The target is a DUF35 domain-containing protein from Archaea.

Target sequence: MSGLPVIKSRKLEITYNIPISKTVRFWEGLKEGKILATRCRNCGKLHFPPAADCSQCYSSDMEWVELSGEGRLVTYTHVIVRPKSFQEEQPYTVGIAELKEGVKVLAWLTDVKRKDIKIGMELKMVPKQLPDGRIAYVFKPLTTRE

Starting minibinder: GDEEEEFEFVLSEEEEAAFFFFLQLLIEIGFDFSGVSSEDIAEAMEALREAEPYFSRSPSENRLRRLLSQLQQAKSFKEQLRIFLRFLKSQ

Predicted complex (target, then binder):
């Protein structure tokens, strides 16, 4: 692995590439309901997805930290991907959120109707088991109901 | 109102991959999306469709490092988009 971020995006259809040395711990954390990131001990930069080396100061002295998963929607867009097969199109919303810890995360936005999506809405980043058995992470509204 | 606030884009799998790759690179370099509107995102998606991106192979490590450096030096989303489009068209 080159060590640079390479993403085959789409937990629906495209696989994220995460450096091999970090994949196991990140995925084990997801199965336990934890969202793990790495933080550079030298300069303090927080990395998500987790990174083995700091992108700012290039130190390899990284520590694992757990993120709250709570944040706010920064921007979003609705996507329909036209598959090469005759399967029905599956529209989805992808969003970028800023978590309380200051990192930005790209993920599928779920559990909200399109009309209710608003910039600045509070979100919770959570693990989600996909139909094929893989585990991923998504955003959902951080709401309290009556 | 029949439209306006929602954008819905029909992308090929290659266009979707390019779109997510671009956004993730910007996240990696710490770009501040707070000034990026839905219209800016739509412009980026349309530009990627016009570029007809091709992802049958991974770029070399040196090409990726140069791209990240250029994106980090850029001061705006539009400049970053231009840099990324040049990357897609280059060998």
């Amino acid at each position: 692995m080159s060590g640079l971020p390479v993403i085959k995006s789409r937990k629906l259809e495209i696989t994220y590439n995460i450096p091999i040395s970090k994949t196991v711990r990140f995925w084990e954390g997801l199965k336990e309901g934890k969202i793990l990131a790495t933080r550079c001990r030298n300069c303090g930069k927080l990395h998500f997805p987790p990174a083995a080396d700091c992108s700012q100061c290039y130190s390899s002295d990284m520590e694992w930290v757990e993120l709250s998963g709570e944040g706010r929607l920064v921007t979003y867009t609705h996507v329909i991907v036209r598959p090469k097969s005759f399967q029905e199109e599956q529209p989805y919303t992808v969003g970028i959120a800023e978590l309380k810890e200051g990192v930005k995360v790209l993920a599928w936005l779920t559990d909200v109707k399109r009309k209710d999506i608003k910039i600045g809405m509070e979100l919770k980043m959570v693990p989600k088991q996909l139909p094929d058995g893989r585990i991923a992470y998504v955003f959902k509204p951080l709401t309290t109901r009556e | 109102g029949d439209e306006e606030e929602e954008f819905e884009f029909v992308l090929s799998e290659e266009e979707e991959a390019a779109f997510f790759f671009f956004l993730q690179l910007l996240i990696e370099i710490g770009f501040d999306f707070s000034g990026v509107s839905s219209e800016d995102i739509a412009e980026a998606m349309e530009a990627l469709r016009e570029a007809e991106p091709y992802f049958s192979r991974s770029p070399s490590e040196n090409r990726l490092r140069r791209l990240l450096s250029q994106l980090q030096q850029a001061k705006s989303f539009k400049e970053q988009l231009r840099i990324f489009l040049r990357f897609l068209k280059s060998q």

All structures and binding outcomes described here are computed, not measured.

Q: The starting design is the first template, meaning the best design so far. Its loop residue Phe33 rests on target Ile96. Where does the F33M variant stand against it in predicted binding?

A: Behind it. No reliable pose emerges, so the contacts of Met33 are unknown. A flexible methionine may cover Ile96 less well than a rigid aromatic ring.

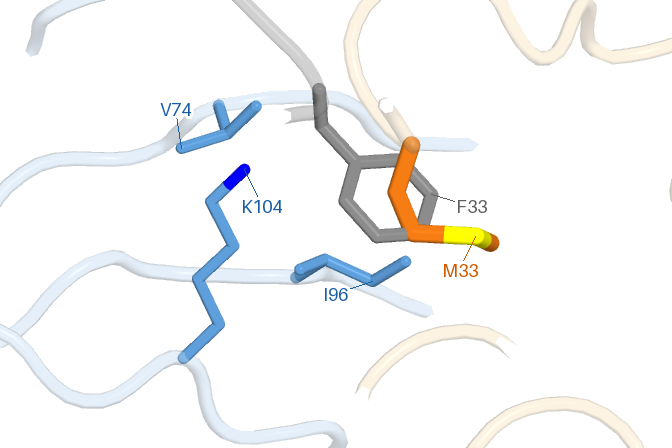
F33M near target Val74, Ile96 and Lys104, with the old side chain gray, the new one orange and target residues blue. These views use one predicted model apiece and draw its polar contacts as dashes; the text goes by what most predictions agree on, which may be fewer bonds.

Q: Binder Ala17, in helix 1, grazes target Ile14, while Met45, in helix 2, lies against target Thr77. Is the A17E/M45Q variant predicted to bind worse than the template?

A: Yes, it is worse, and cannot be placed with confidence. Both mutations make nonpolar positions polar, but this variant alone cannot show which matters.

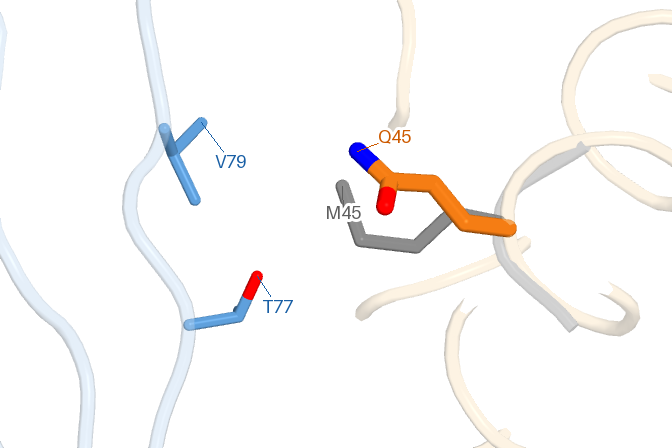
M45Q near target Thr77 and Val79, with the variant laid onto the earlier design's pose.

Q: What is the predicted impact of M45Q alone, replacing the binder methionine that touches target Thr77?

A: Predicted binding weakens, again without a dependable pose. M45Q is therefore enough to do harm, probably because an amide suits this contact less than a hydrophobic side chain. The effect of A17E remains unknown.

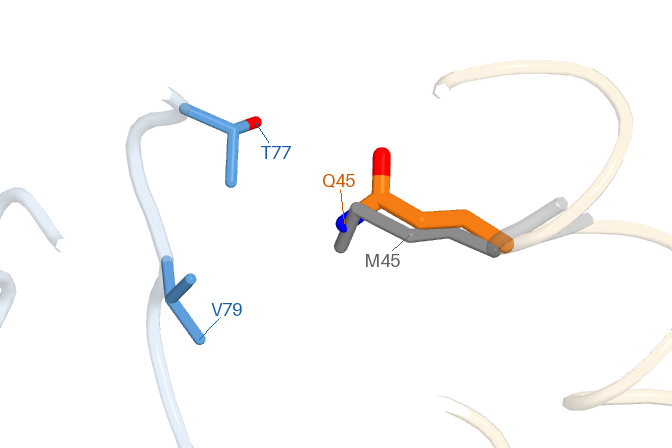
M45Q alone, overlaid on the earlier design's pose, beside target Thr77 and Val79.

Q: Binder Leu64, in helix 3, has no lasting contact with the target. How does L64K compare with the template?

A: The two are about level in predicted binding, and the template stays. Lys64 finds no steady partner either. The binder adopts a different pose, which the contacts at this position do not explain.

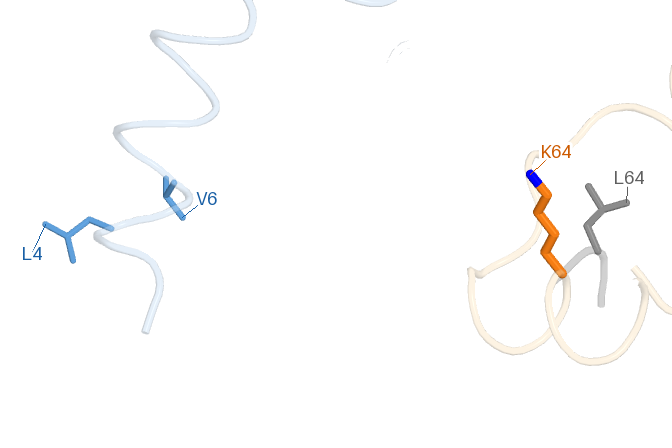
L64K with target Leu4 and Val6.

Q: Leu11, in the binder's strand, touches target Val79 and forms backbone hydrogen bonds with target Ile80 and Arg82. Is L11V expected to bind worse than the template?

A: Yes, and its placement is uncertain. Valine generally suits strands, but it is shorter than leucine and may not reach far enough to support the pairing with the target.

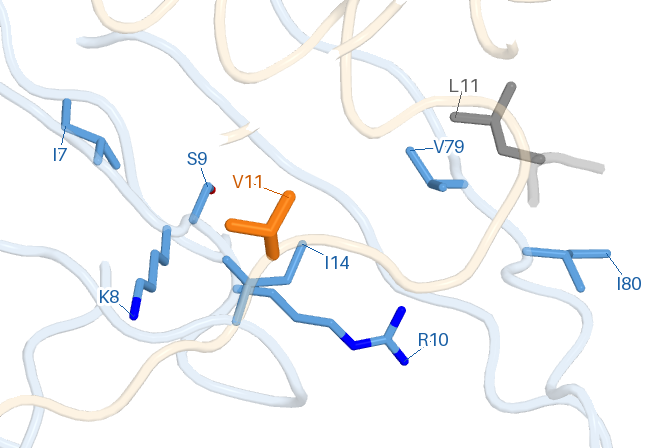
L11V laid onto the earlier design's pose, near target Ile7, Lys8, Ser9, Arg10, Ile14, Val79 and Ile80.

Q: Binder Glu8, just before the strand, leans on target Ile80 and forms a salt bridge with target Arg114. What does E8Q do to predicted binding?

A: It leaves it essentially unaffected, and the mutation is not kept. In a different pose, Gln8 only brushes target Glu13. The salt bridge seems dispensable, though the changed pose clouds the comparison.

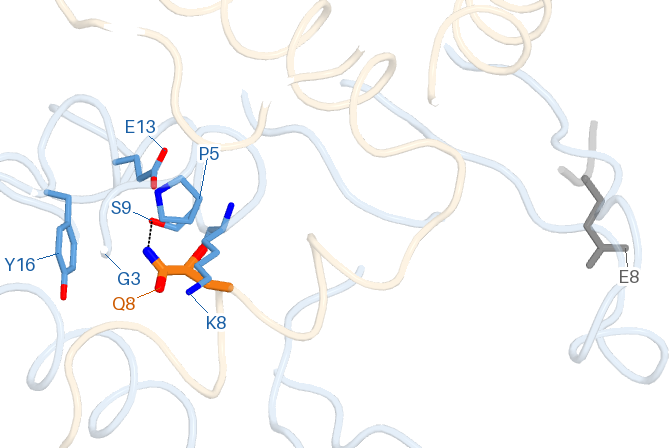
E8Q with the old binder laid onto the new pose, near target Gly3, Pro5, Lys8, Ser9, Glu13 and Tyr16.

Q: Phe9, in the binder's strand, makes a backbone hydrogen bond with target Ile80. Where does F9I stand relative to the template?

A: Roughly level in the prediction, so Phe9 stays. The pose shifts, and Ile9 pairs with both target His78 and Ile80. Binder Phe7 gains target Thr77, and binder Phe20 gains Trp108 and Leu130. However, binder Ile27 and Phe33 lose target Lys104 and Ile96, respectively. The gains and losses may cancel.

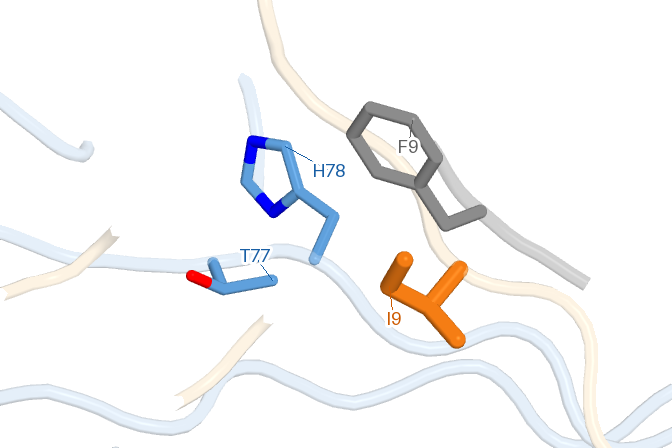
F9I beside target Thr77 and His78.

Q: Binder loop residues Glu4 and Gly30 make no steady target contacts. Is E4D/G30D predicted to bind worse than the template?

A: No, it is better, and becomes the template. In a shifted pose, Asp4 forms a salt bridge with target Arg114, and Asp30 forms one with target Lys104. Matching these positive charges plausibly helps, but neither mutation can be credited separately.

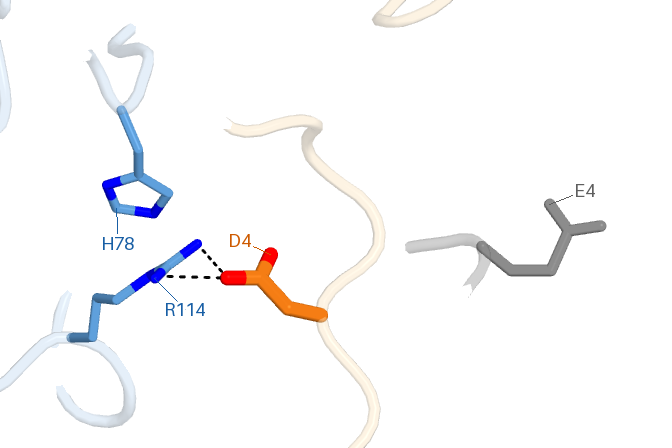
E4D near target His78 and Arg114, with the old binder laid onto the new pose.

Q: In this template, binder Glu14 in helix 1 forms a salt bridge with target Lys84, and binder Leu64 touches target Pro19. What is the predicted impact of E14R with L64E?

A: Binding is predicted to stay about the same, and neither mutation is kept. Arg14 has no steady partner, and Glu64 skims target Tyr16. As the pose shifts, binder Glu8 and Phe9 lose their hold on target Ile80, and Glu8 also loses Arg114. New contacts may compensate: binder Glu16 with target Val79, binder Gln24 with target Tyr16, and binder Arg49 with the backbone of target Ile80.

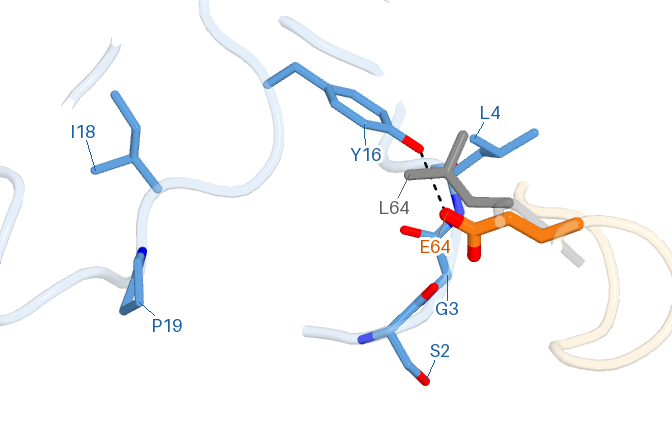
L64E near target Ser2, Gly3, Leu4, Tyr16, Ile18 and Pro19.

Q: Binder Gln72, in helix 3, does not consistently reach the target. Where does Q72R stand in predicted binding?

A: Ahead of the template, which it replaces. Arg72 hydrogen-bonds to the backbone of target Ser55, probably helped by its greater reach. The pose shifts, bringing binder Glu28 to target Lys45 and Ser55 and giving binder Asp30 a salt bridge with Lys45. The benefit may be spread across these contacts.

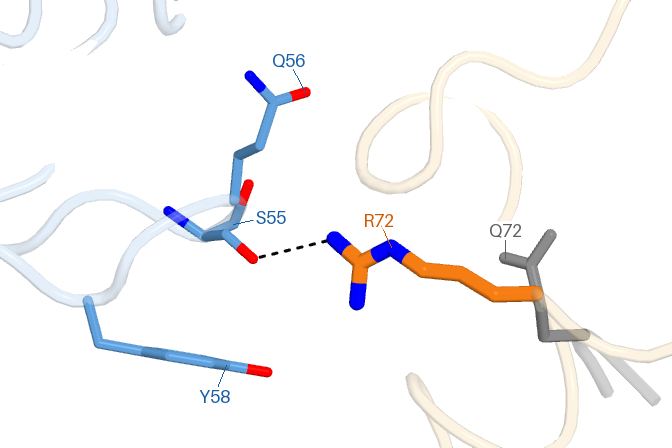
Q72R beside target Ser55, Gln56 and Tyr58.

Q: Binder Phe20, in helix 1, sits against target Tyr92, Val94 and Leu106. Is F20L expected to bind worse than the template?

A: No, it is better, and is carried forward. Leu20 touches the same residues only lightly, while binder Glu16 settles against Tyr92. Binder Glu28 loses target Lys45 and Ser55, and binder Arg72 loses its bond to Ser55. The contacts do not readily explain the gain, though a smaller hydrophobic residue may ease crowding.

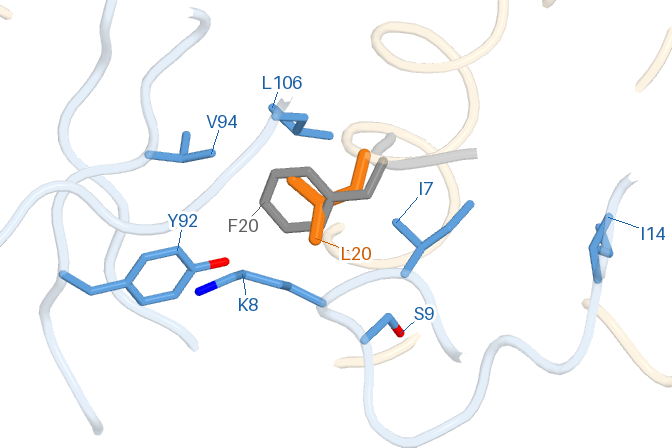
F20L among target Ile7, Lys8, Ser9, Ile14, Tyr92, Val94 and Leu106.

Q: Binder Ser38, in helix 2, has no persistent target contact. How does S38N affect predicted binding?

A: Predicted binding strengthens, and this variant becomes the template. Asn38 has no persistent contact either, so the interface offers no explanation.

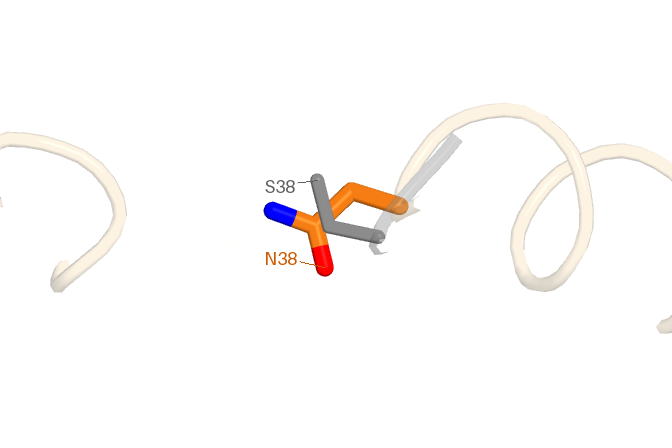
S38N, with no target residue close enough to be drawn.

Q: Binder Ile41, in helix 2, now only grazes target Thr77, and binder loop residue Arg57 has no steady partner on the target. Where does I41N/R57V stand against the template?

A: Behind it in predicted binding. The pose shifts and Asn41 hydrogen-bonds to the backbone of target Tyr76, while Val57 makes no steady contact. The new bond may not repay the loss of a hydrophobic side chain, but R57V could also be responsible.

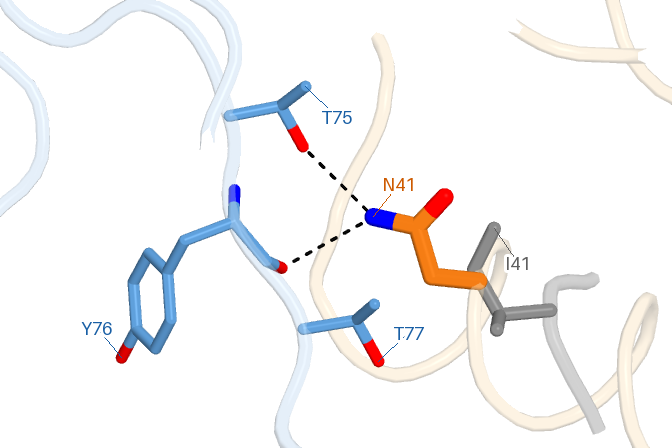
I41N beside target Thr75, Tyr76 and Thr77.

Q: Binder Glu13, in helix 1, rests on target Pro83. Is E13K predicted to bind worse than the template?

A: Yes, it is worse. Lys13 just brushes target Val81 in a shifted pose. Binder Glu6 gains target Tyr76, but binder Glu14 loses its salt bridge with target Lys84. A positive charge is probably unwelcome so near that lysine.

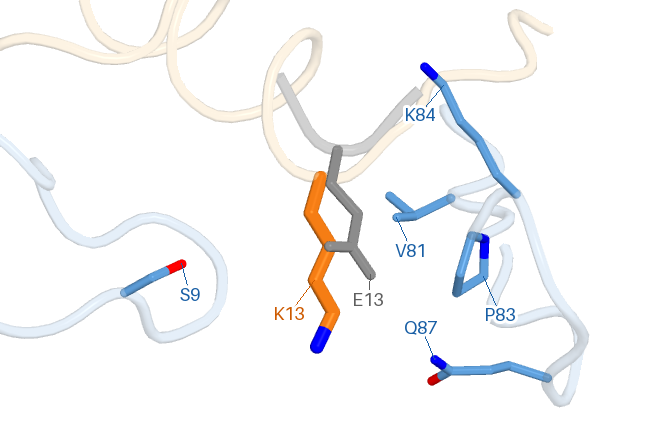
E13K near target Ser9, Val81, Pro83, Lys84 and Gln87.

Q: Binder Glu14 pairs with target Lys84 in the template. What is the predicted impact of E14N?

A: Predicted binding drops sharply. Asn14 holds no steady contact, and the pose is different. Losing the salt bridge probably contributes but may not be the whole cause, since E14R also lost it and stayed level, albeit alongside L64E in an earlier template.

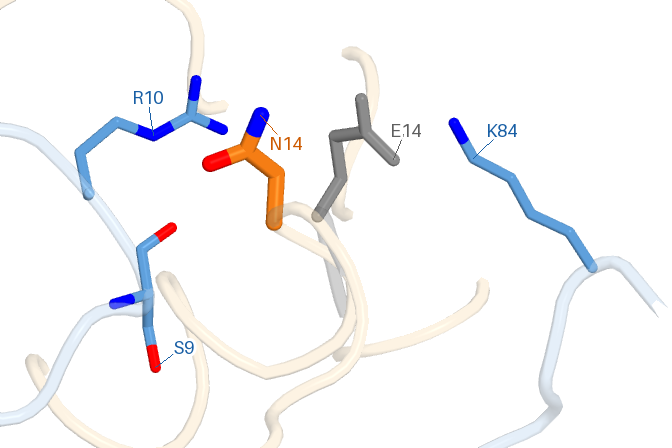
E14N with target Ser9, Arg10 and Lys84.

Q: Binder Glu8 now lies against target His78 and Ile80 and forms a salt bridge with Arg114. How does E8F compare with the template?

A: It is about level in predicted binding and is not adopted. Phe8 packs against all three residues and target Pro91. With the shift in pose, binder Glu6 meets Arg114, while binder Val10 leaves Ile80. Broader packing may offset the lost salt bridge and, as with E8Q, the charge appears optional.

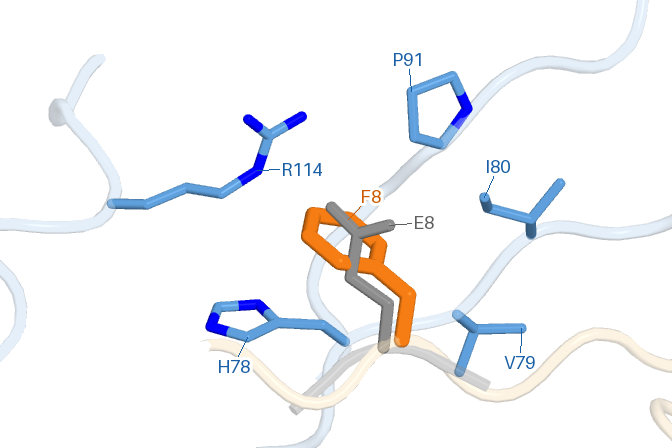
E8F among target His78, Val79, Ile80, Pro91 and Arg114.

Q: Is E14P, replacing the binder glutamate that bridges to target Lys84, expected to bind worse than the template?

A: Yes, it is worse. Pro14 has no steady contact, and binder Arg72 comes close to the like charge of target Lys45. That repulsion and the missing salt bridge may both contribute. Proline could also disturb helix 1, although the predicted loss is smaller than with asparagine.

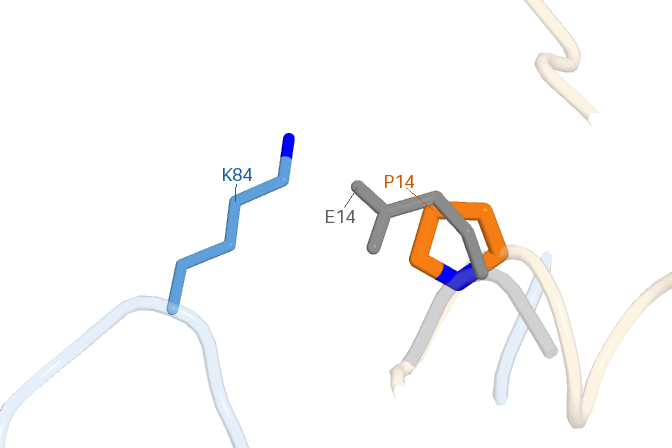
E14P beside target Lys84.

Q: Binder Glu61, in helix 3, makes no lasting target contact. What does E61R do to predicted binding?

A: Predicted binding increases, and the mutation is kept. Arg61 forms a salt bridge with target Asp53, so the charge reversal likely suits this acidic spot. As the pose shifts, binder Arg65 meets target Tyr58, and binder Glu28 and Asp30 regain target Lys45.

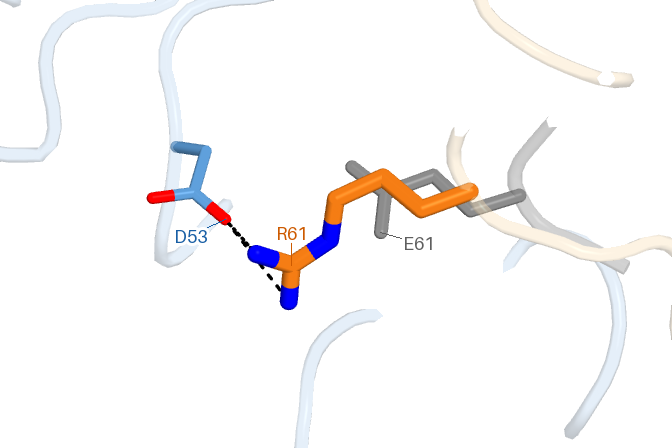
E61R beside target Asp53.

The best design overall carries E4D, F20L, G30D, S38N, E61R and Q72R. It is predicted to bind far better than the starting design, with a confidently modelled interface.

Final sequence: GDEDEEFEFVLSEEEEAAFLFFLQLLIEIDFDFSGVSNEDIAEAMEALREAEPYFSRSPSRNRLRRLLSQLRQAKSFKEQLRIFLRFLKSQ

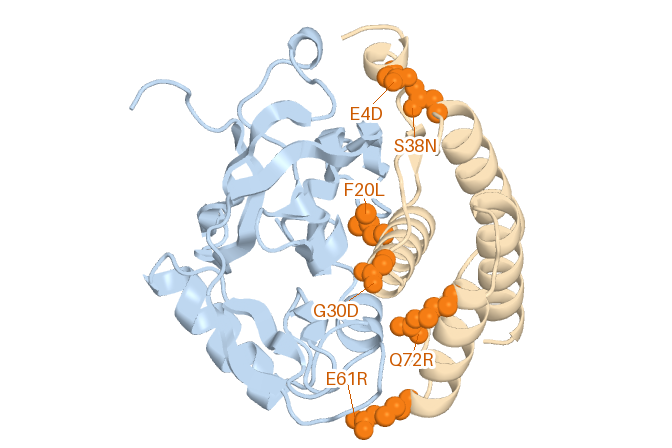
The whole final complex, with the target pale blue, the binder pale orange and side chains that differ from the start as orange spheres.

The predictions favor a binder whose strand pairs, through Phe9 and Leu11, with the backbone of target His78, Ile80 and Arg82. Leucine is preferred to valine at position 11, while position 9 also accepts isoleucine and position 8 need not be charged. Hydrophobic side chains cover the neighboring target surface: binder Leu20 and Leu23 on Leu106, and binder Ile27 and Phe33 on Ile96. Leucine is favored over phenylalanine at position 20.

Around this core, the predictions favor complementary charges. Acidic binder residues at 14 and 30 meet target Lys84 and Lys45. Arginines at 61 and 72 reach target Asp53 and the backbone of Ser55. Asn38 is also favored, for no evident reason.

The predictions disfavor methionine at binder position 33, glutamine at 45, lysine at 13, and proline or especially asparagine at 14, as well as the combination of I41N and R57V.